Mutational analysis of a minibinder against a Paenibacillus DUF2553 family protein

The target is a DUF2553 family protein from Paenibacillus, possibly a single domain of it. Its binding site comprises a strand, the flanking loops and a neighboring helical surface.

Target sequence: MIRTFQSNERVEAIEFKDLSTIQPIISFTGMSVNVAFAPDGTLKSVTLKKDKTELVAIPGQFIYKNDTGTCGICNYEYLAEKYKEVTGAEK

Starting 94-residue minibinder: DAEPQINIRPLPDAPAPEGIARAYLIRIRASDGRRFQFIIEVDERGRARPRPLDDPRYARYARALSREAVEYPDFLRDPAFLRKLRLALRLLRQ

A model of the two together, with the target as the first chain:
């Protein structure tokens, strides 16, 4: 589920949780996604790539997108410190 | 042995065949180093199907990716690859 956070600048972000979030991440970013697995088969990471941009996320991290469409990776703490989350009720 | 990987590239500017809502270039690297490259297309009902890169509907991408072409018919002989193919198909149907 895409969650919206706000400051003087607005970002949208999606958490990389598990395999169910891969398709939403591709749709959200429009980027190529490389899914890497550990030798025991557990989900290890995703690498997002488009043009010269390369981003790497592990489960629990967020992929965010700013007003210009530029994407980045962060932890929830970064979002919580810099932004106030906008809930659906505050449309 | 290399770590297994599934690379999924959306094809937003590709000419989609009639009835296809989305298409993706899939690149899989098996743990033995073998590489497989193919298309997964998702129709308007959400059904995902693999297609070879030499499919006429994707000829534009085949020419652009010819230097990266790898085995397609042989991937059915590798059980580990089949598991990754099935995973990729499942991921893209959601």
């Amino acid at each position: 589920m895409i969650r919206t956070f706000q400051s003087n600048e607005r970002v949208e972000a999606i958490e990389f949780k598990d395999l169910s979030t891969i398709q939403p991440i591709i749709s959200f970013t429009g980027m190529s996604v490389n899914v890497a697995f550990a030798p025991d088969g557990t989900l290890k990471s995703v690498t997002l790539k488009k043009d010269k941009t390369e981003l790497v996320a592990i489960p629990g991290q967020f992929i965010y997108k700013n007003d210009t469409g530029t994407c980045g990776i962060c932890n929830y703490e970064y979002l919580a410190e810099k932004y106030k989350e906008v809930t659906g009720a505050e449309k | 042995d290399a770590e297994p990987q599934i690379n999924i590239r959306p094809l937003p500017d590709a000419p989609a065949p009639e009835g296809i809502a989305r298409a993706y270039l899939i690149r899989i690297r098996a743990s033995d180093g073998r590489r497989f490259q193919f298309i997964i297309e998702v129709d308007e009902r959400g059904r995902a199907r693999p297609r070879p890169l030499d499919d006429p509907r994707y000829a534009r991408y085949a020419r652009a990716l010819s230097r990266e072409a790898v085995e397609y018919p042989d991937f059915l002989r590798d059980p580990a690859f089949l598991r990754k193919l099935r995973l990729a198909l499942r991921l893209l149907r959601q």

All structures and binding effects described here are computed predictions, not experimental observations.

Initially, the binder's first strand pairs with the target strand, with backbone hydrogen bonds from P4, I6 and I8 to target F37, V35 and V33, respectively. From the binder's second helix, L87 rests on target F37 and L91 on target L19 and I22. Each design is made from, and compared with, the best so far, called the incumbent. Residues belong to the binder unless labeled as the target's.

1. R77->K changes a first-helix arginine that has no stable target contact. The mutation is computed to be unfavorable, and the starting design is kept. No reliable binding pose emerges, which the contacts do not explain for so conservative an exchange.

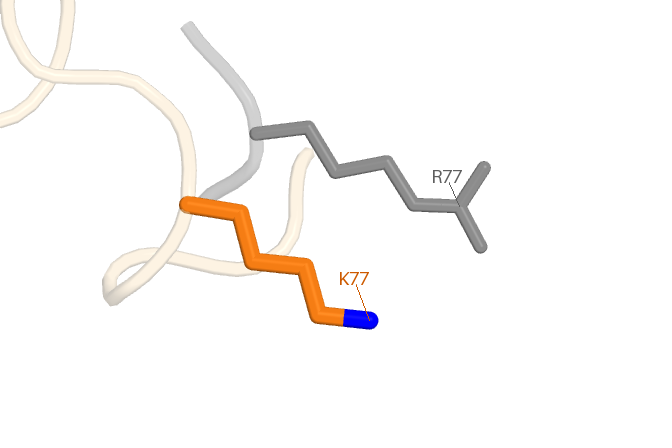
R77->K, with no target residue near enough to draw; close-ups show the old side chain in gray, the new in orange and target residues in blue. Only one of the repeated predictions is pictured each time, with dashes for its possible hydrogen bonds; the discussion ignores those that don't recur across predictions.

2. L91->N replaces the leucine lying against target L19 and I22. It is computed to be strongly unfavorable and is dropped. The binder can no longer be placed with confidence, probably because a polar amide is a poor partner for these two aliphatic side chains.

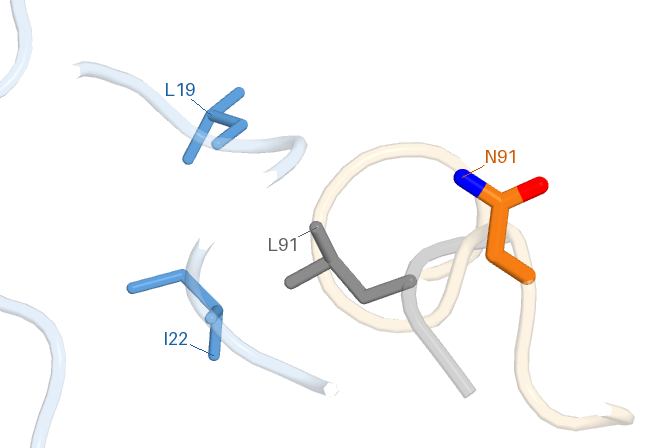
L91->N, overlaid on the earlier design's pose, with target L19 and I22.

3. P4->L/N7->E alters the proline whose backbone bonds to target F37 and an asparagine that grazes target V33 and N34. The pair is computed to be favorable and becomes the incumbent. L4 keeps the hydrogen bond and also packs against target F37, while E7 remains peripheral. I8 gains contact with target V33, and Q5 stops packing against target N34. Better nonpolar coverage of the target strand may be responsible, but neither mutation is tested alone.

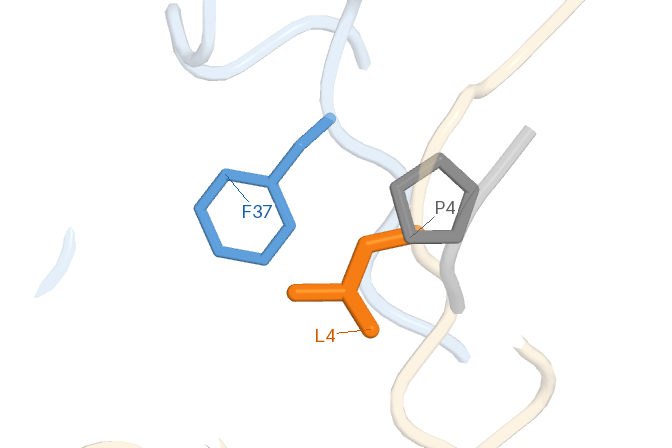
P4->L beside target F37.

4. R9->L/P10->Y/Q94->S changes the arginine on target S32, the proline on target I26 and M31, and a terminal glutamine that brushes target S20, Q23 and P24. This design is computed to be much less favorable than the incumbent. Its pose is uncertain. Tyrosine may be too bulky for the proline's niche, although the other mutations could also contribute.

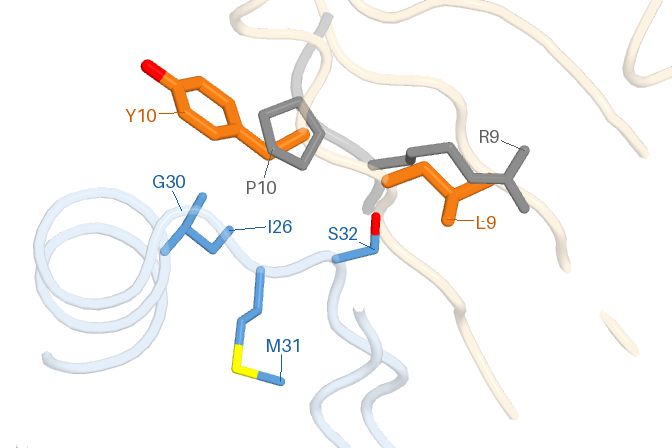
P10->Y and R9->L with target I26, G30, M31 and S32.

5. E7->D shortens a side chain in marginal contact with target V33 and N34. The effect is computed to be about neutral, so E7 stays. D7 packs against target N34 and hydrogen-bonds to it, a gain perhaps offset by the cost of removing water from polar groups.

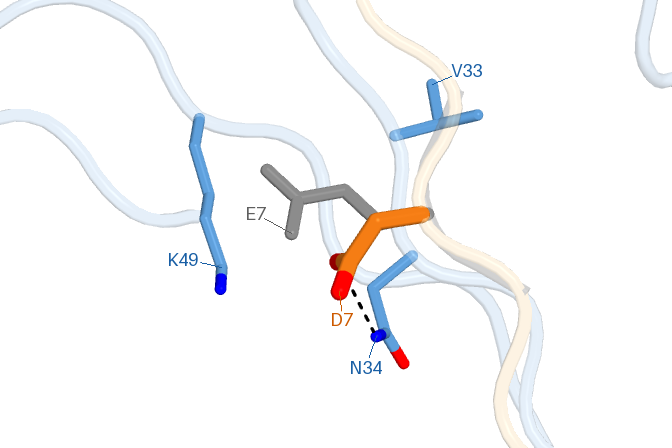
E7->D near target V33, N34 and K49.

6. R22->L replaces a second-strand arginine that only just reaches target Q23. Computed to be strongly unfavorable, the mutation is discarded. No dependable pose is found. So slight a contact hardly explains the loss, though a long, charged side chain may suit this polar edge or support the binder's fold.

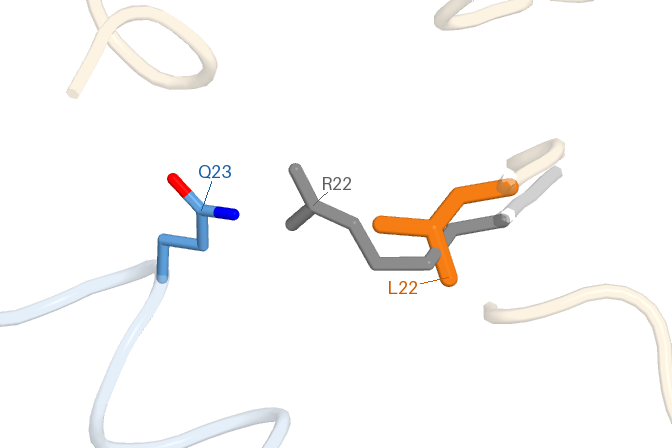
R22->L beside target Q23.

7. A2->W/E7->V enlarges a loop alanine resting on target A36 and replaces the glutamate skirting target V33 and N34. The combination is computed to be unfavorable by a wide margin. The complex is poorly defined; crowding by tryptophan and loss of a polar side chain at position 7 are both possible causes.

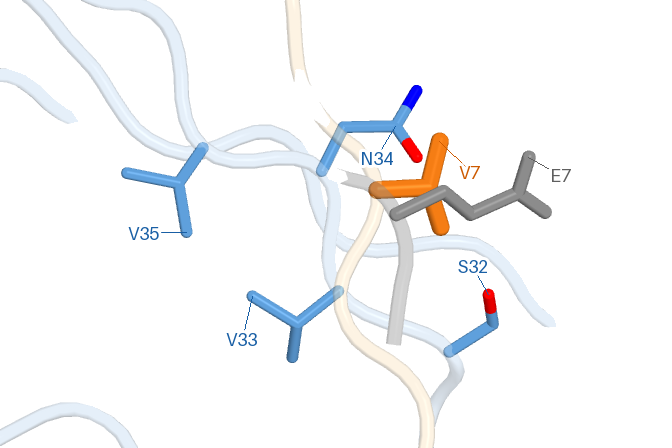
E7->V with target S32, V33, N34 and V35.

8. I8->V trims the isoleucine that contacts target I26 and V33 and pairs with the latter's backbone. It is computed to be roughly neutral, and I8 is retained. Valine preserves the hydrogen bond and the contact with target I26 but no longer packs against target V33, suggesting that this extra packing contributes little.

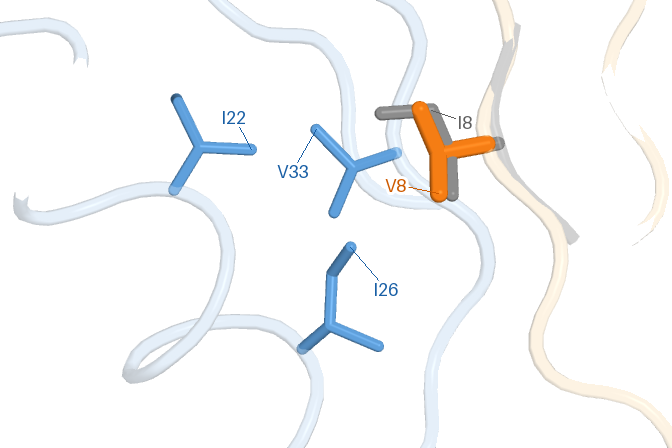
I8->V among target I22, I26 and V33.

9. I6->W enlarges the residue that bonds to the backbone of target V35 and leans on target F37. The mutation is computed to be unfavorable. Tryptophan keeps both interactions and adds packing against target V35, but Q5 loses its hydrogen bond to target N34. The large ring may disturb the fit of the paired strands despite the added contact.

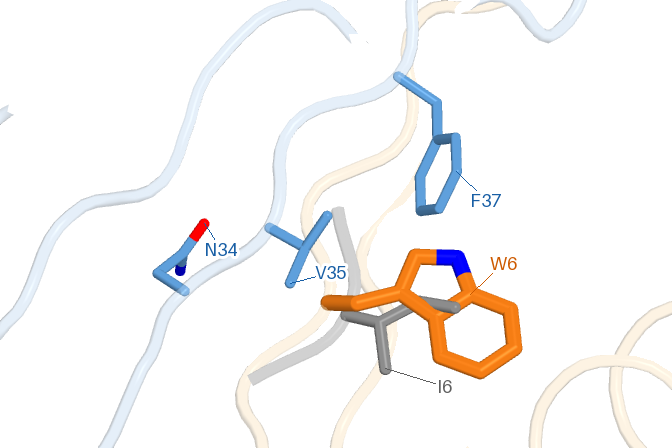
I6->W with target N34, V35 and F37.

10. D1->Q/E3->N/I6->R replaces I6 together with loop residues near the N-terminus. In the incumbent, D1 lightly touches target P39 and K44, E3 bonds to the backbone of target F37 and rests on target P39, and I6 engages target V35 and F37. The design is computed to be strongly unfavorable. It has no well-defined pose, plausibly because arginine brings charge into a nonpolar contact, though removing the acidic side chains may also matter.

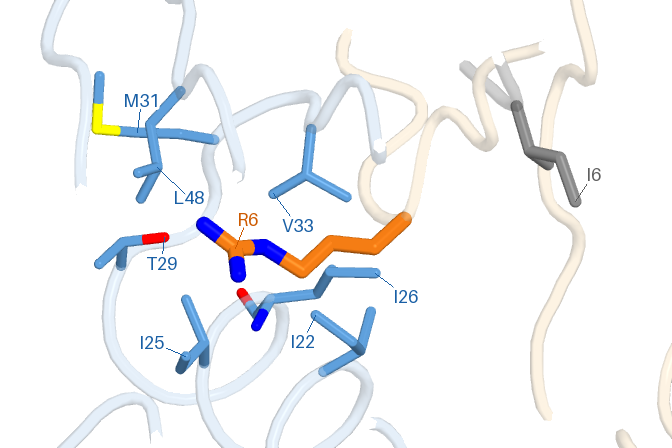
I6->R, overlaid on the earlier design's pose, with target residues including I22, I26, M31 and V33.

11. I6->N/E7->L/R9->S changes the isoleucine at target V35 and F37, the glutamate near target V33 and N34, and the arginine on target S32. Together they are computed to be highly unfavorable. The binding geometry is unresolved. Loss of hydrophobic packing at position 6 would fit the preceding design, but neither isolates that effect.

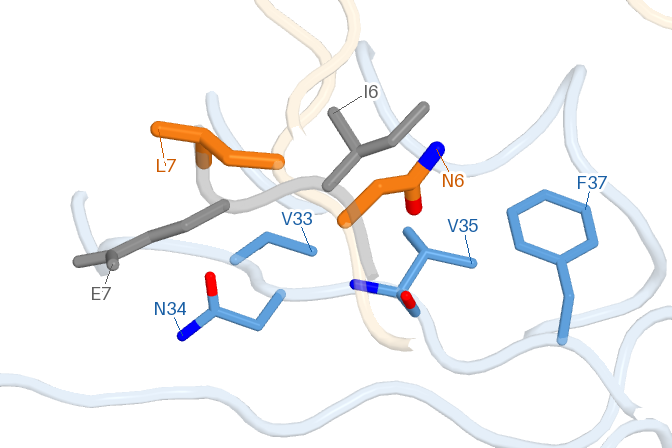
I6->N and E7->L with target V33, N34, V35 and F37.

12. E7->Y/P10->Q/L91->H replaces the glutamate bordering target V33 and N34, the proline against target I26 and M31, and the leucine against target L19 and I22. The result is computed to be far less favorable, leaving design 3 as the incumbent. No trustworthy pose is obtained. More polar side chains at both hydrophobic contacts are a likely cause, consistent with L91->N.

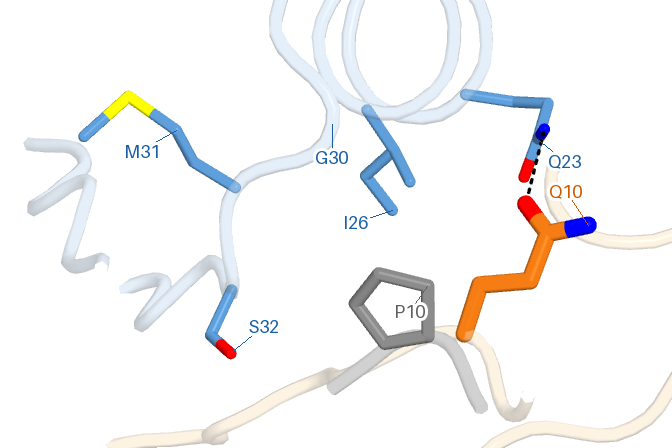
P10->Q with target Q23, I26, G30, M31 and S32.

13. F36->L/S66->D/K84->F alters the third strand, a loop and the second helix, at positions without persistent target contacts. This design is computed to be favorable and takes over as the incumbent. The new residues also lack such contacts, so the interface offers no direct explanation. An effect on the binder's own fold is possible but cannot be assigned to one mutation.

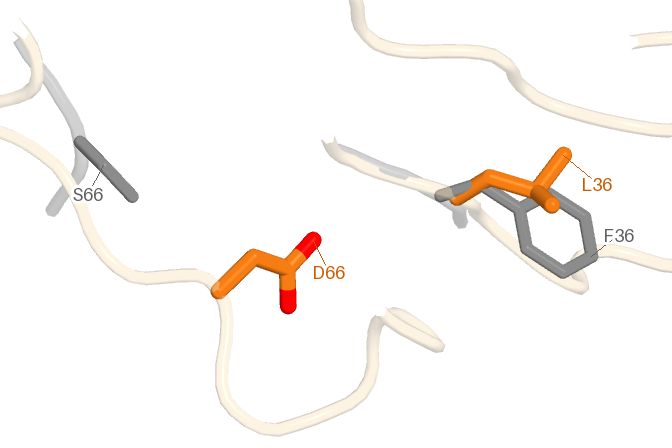
F36->L and S66->D, with no target residue close enough to show.

14. F81->N replaces a second-helix phenylalanine that makes no lasting contact with the target. It is computed to be favorable and is carried forward. N81 does not engage the target either, so the benefit is presumably indirect, perhaps through the positioning of the helix bearing L87 and L91.

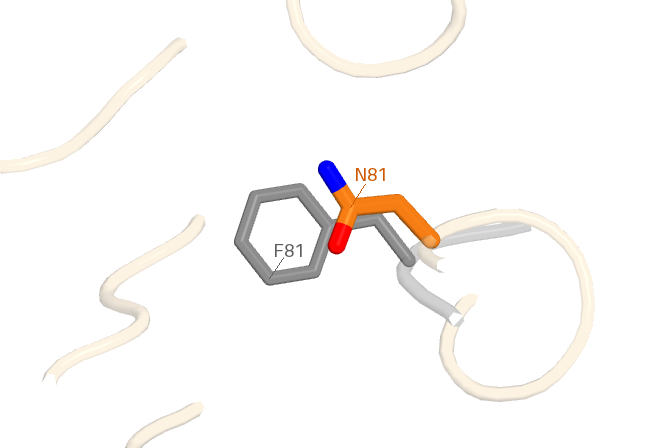
F81->N, with no target residue within drawing range.

15. L4->P/E68->D/Y72->F restores proline where leucine contacts target F37 and changes two loop residues with no regular target contact. The set is computed to be unfavorable. P4 still bonds to and packs against target F37, and D68 and F72 stay off the interface, but P10 loses a contact with target S32 present in the incumbent. Proline's restricted backbone may suit the strand less well, although the loop mutations cannot be excluded.

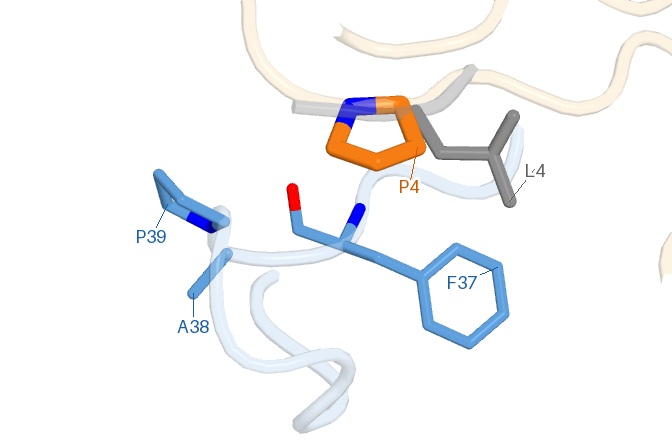
L4->P with target F37, A38 and P39.

16. L4->K/I8->T puts polar side chains in place of the leucine on target F37 and the isoleucine on target I26 and V33. The pair is computed to be unfavorable and is not adopted. Both backbone hydrogen bonds persist, as does packing against target F37 and I26. T8 trades packing against target V33 for another hydrogen bond to its backbone, E3 gains a salt bridge with target K44, and P10 loses contact with target S32. The added polar interactions apparently do not compensate for reduced hydrophobicity at one or both positions.

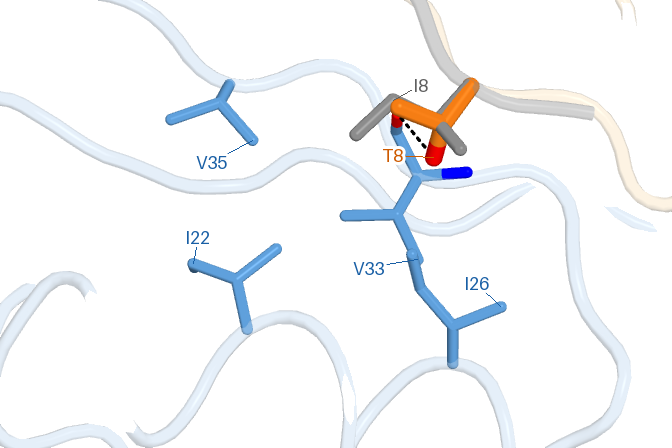
I8->T with target I22, I26, V33 and V35.

The best design overall is design 14, which carries P4->L/N7->E/F36->L/S66->D/F81->N/K84->F. It is computed to be far more favorable than the start, and its interface is predicted with confidence.

Final sequence: DAELQIEIRPLPDAPAPEGIARAYLIRIRASDGRRLQFIIEVDERGRARPRPLDDPRYARYARALDREAVEYPDFLRDPANLRFLRLALRLLRQ

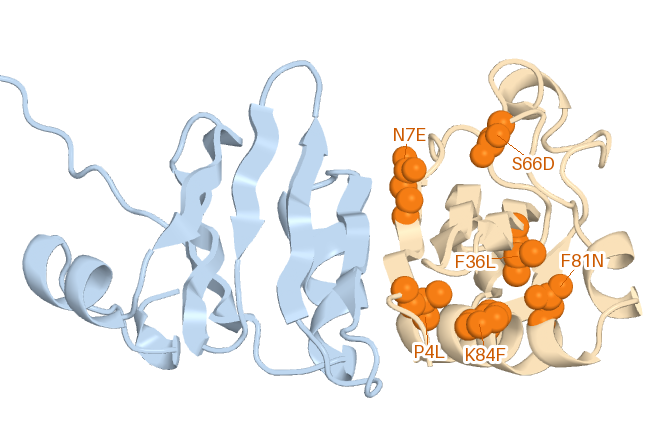
The final complex, with the target in pale blue, the binder in pale orange and side chains that differ from the start as orange spheres.

For this target, the predictions favor a binder strand that pairs with the backbone of target V33, V35 and F37 and presents moderately sized aliphatic side chains: leucine at position 4, isoleucine at 6, and isoleucine or valine at 8. The best design also covers target I26 and M31 with the compact P10, target F37 with L87, and target L19 and I22 with L91. Polar residues line the edges, with Q5 at target N34, R9 at target S32, and R22 and Q94 at target Q23; either acidic residue serves at position 7.

The predictions disfavor asparagine at 91, tryptophan at 6, leucine at 22 and lysine at 77. Combined mutations suggest, less firmly, avoiding polar replacements at 4, 6, 8 and 10. Additional contacts do not by themselves improve predicted binding, while positions away from the interface can shift it in either direction.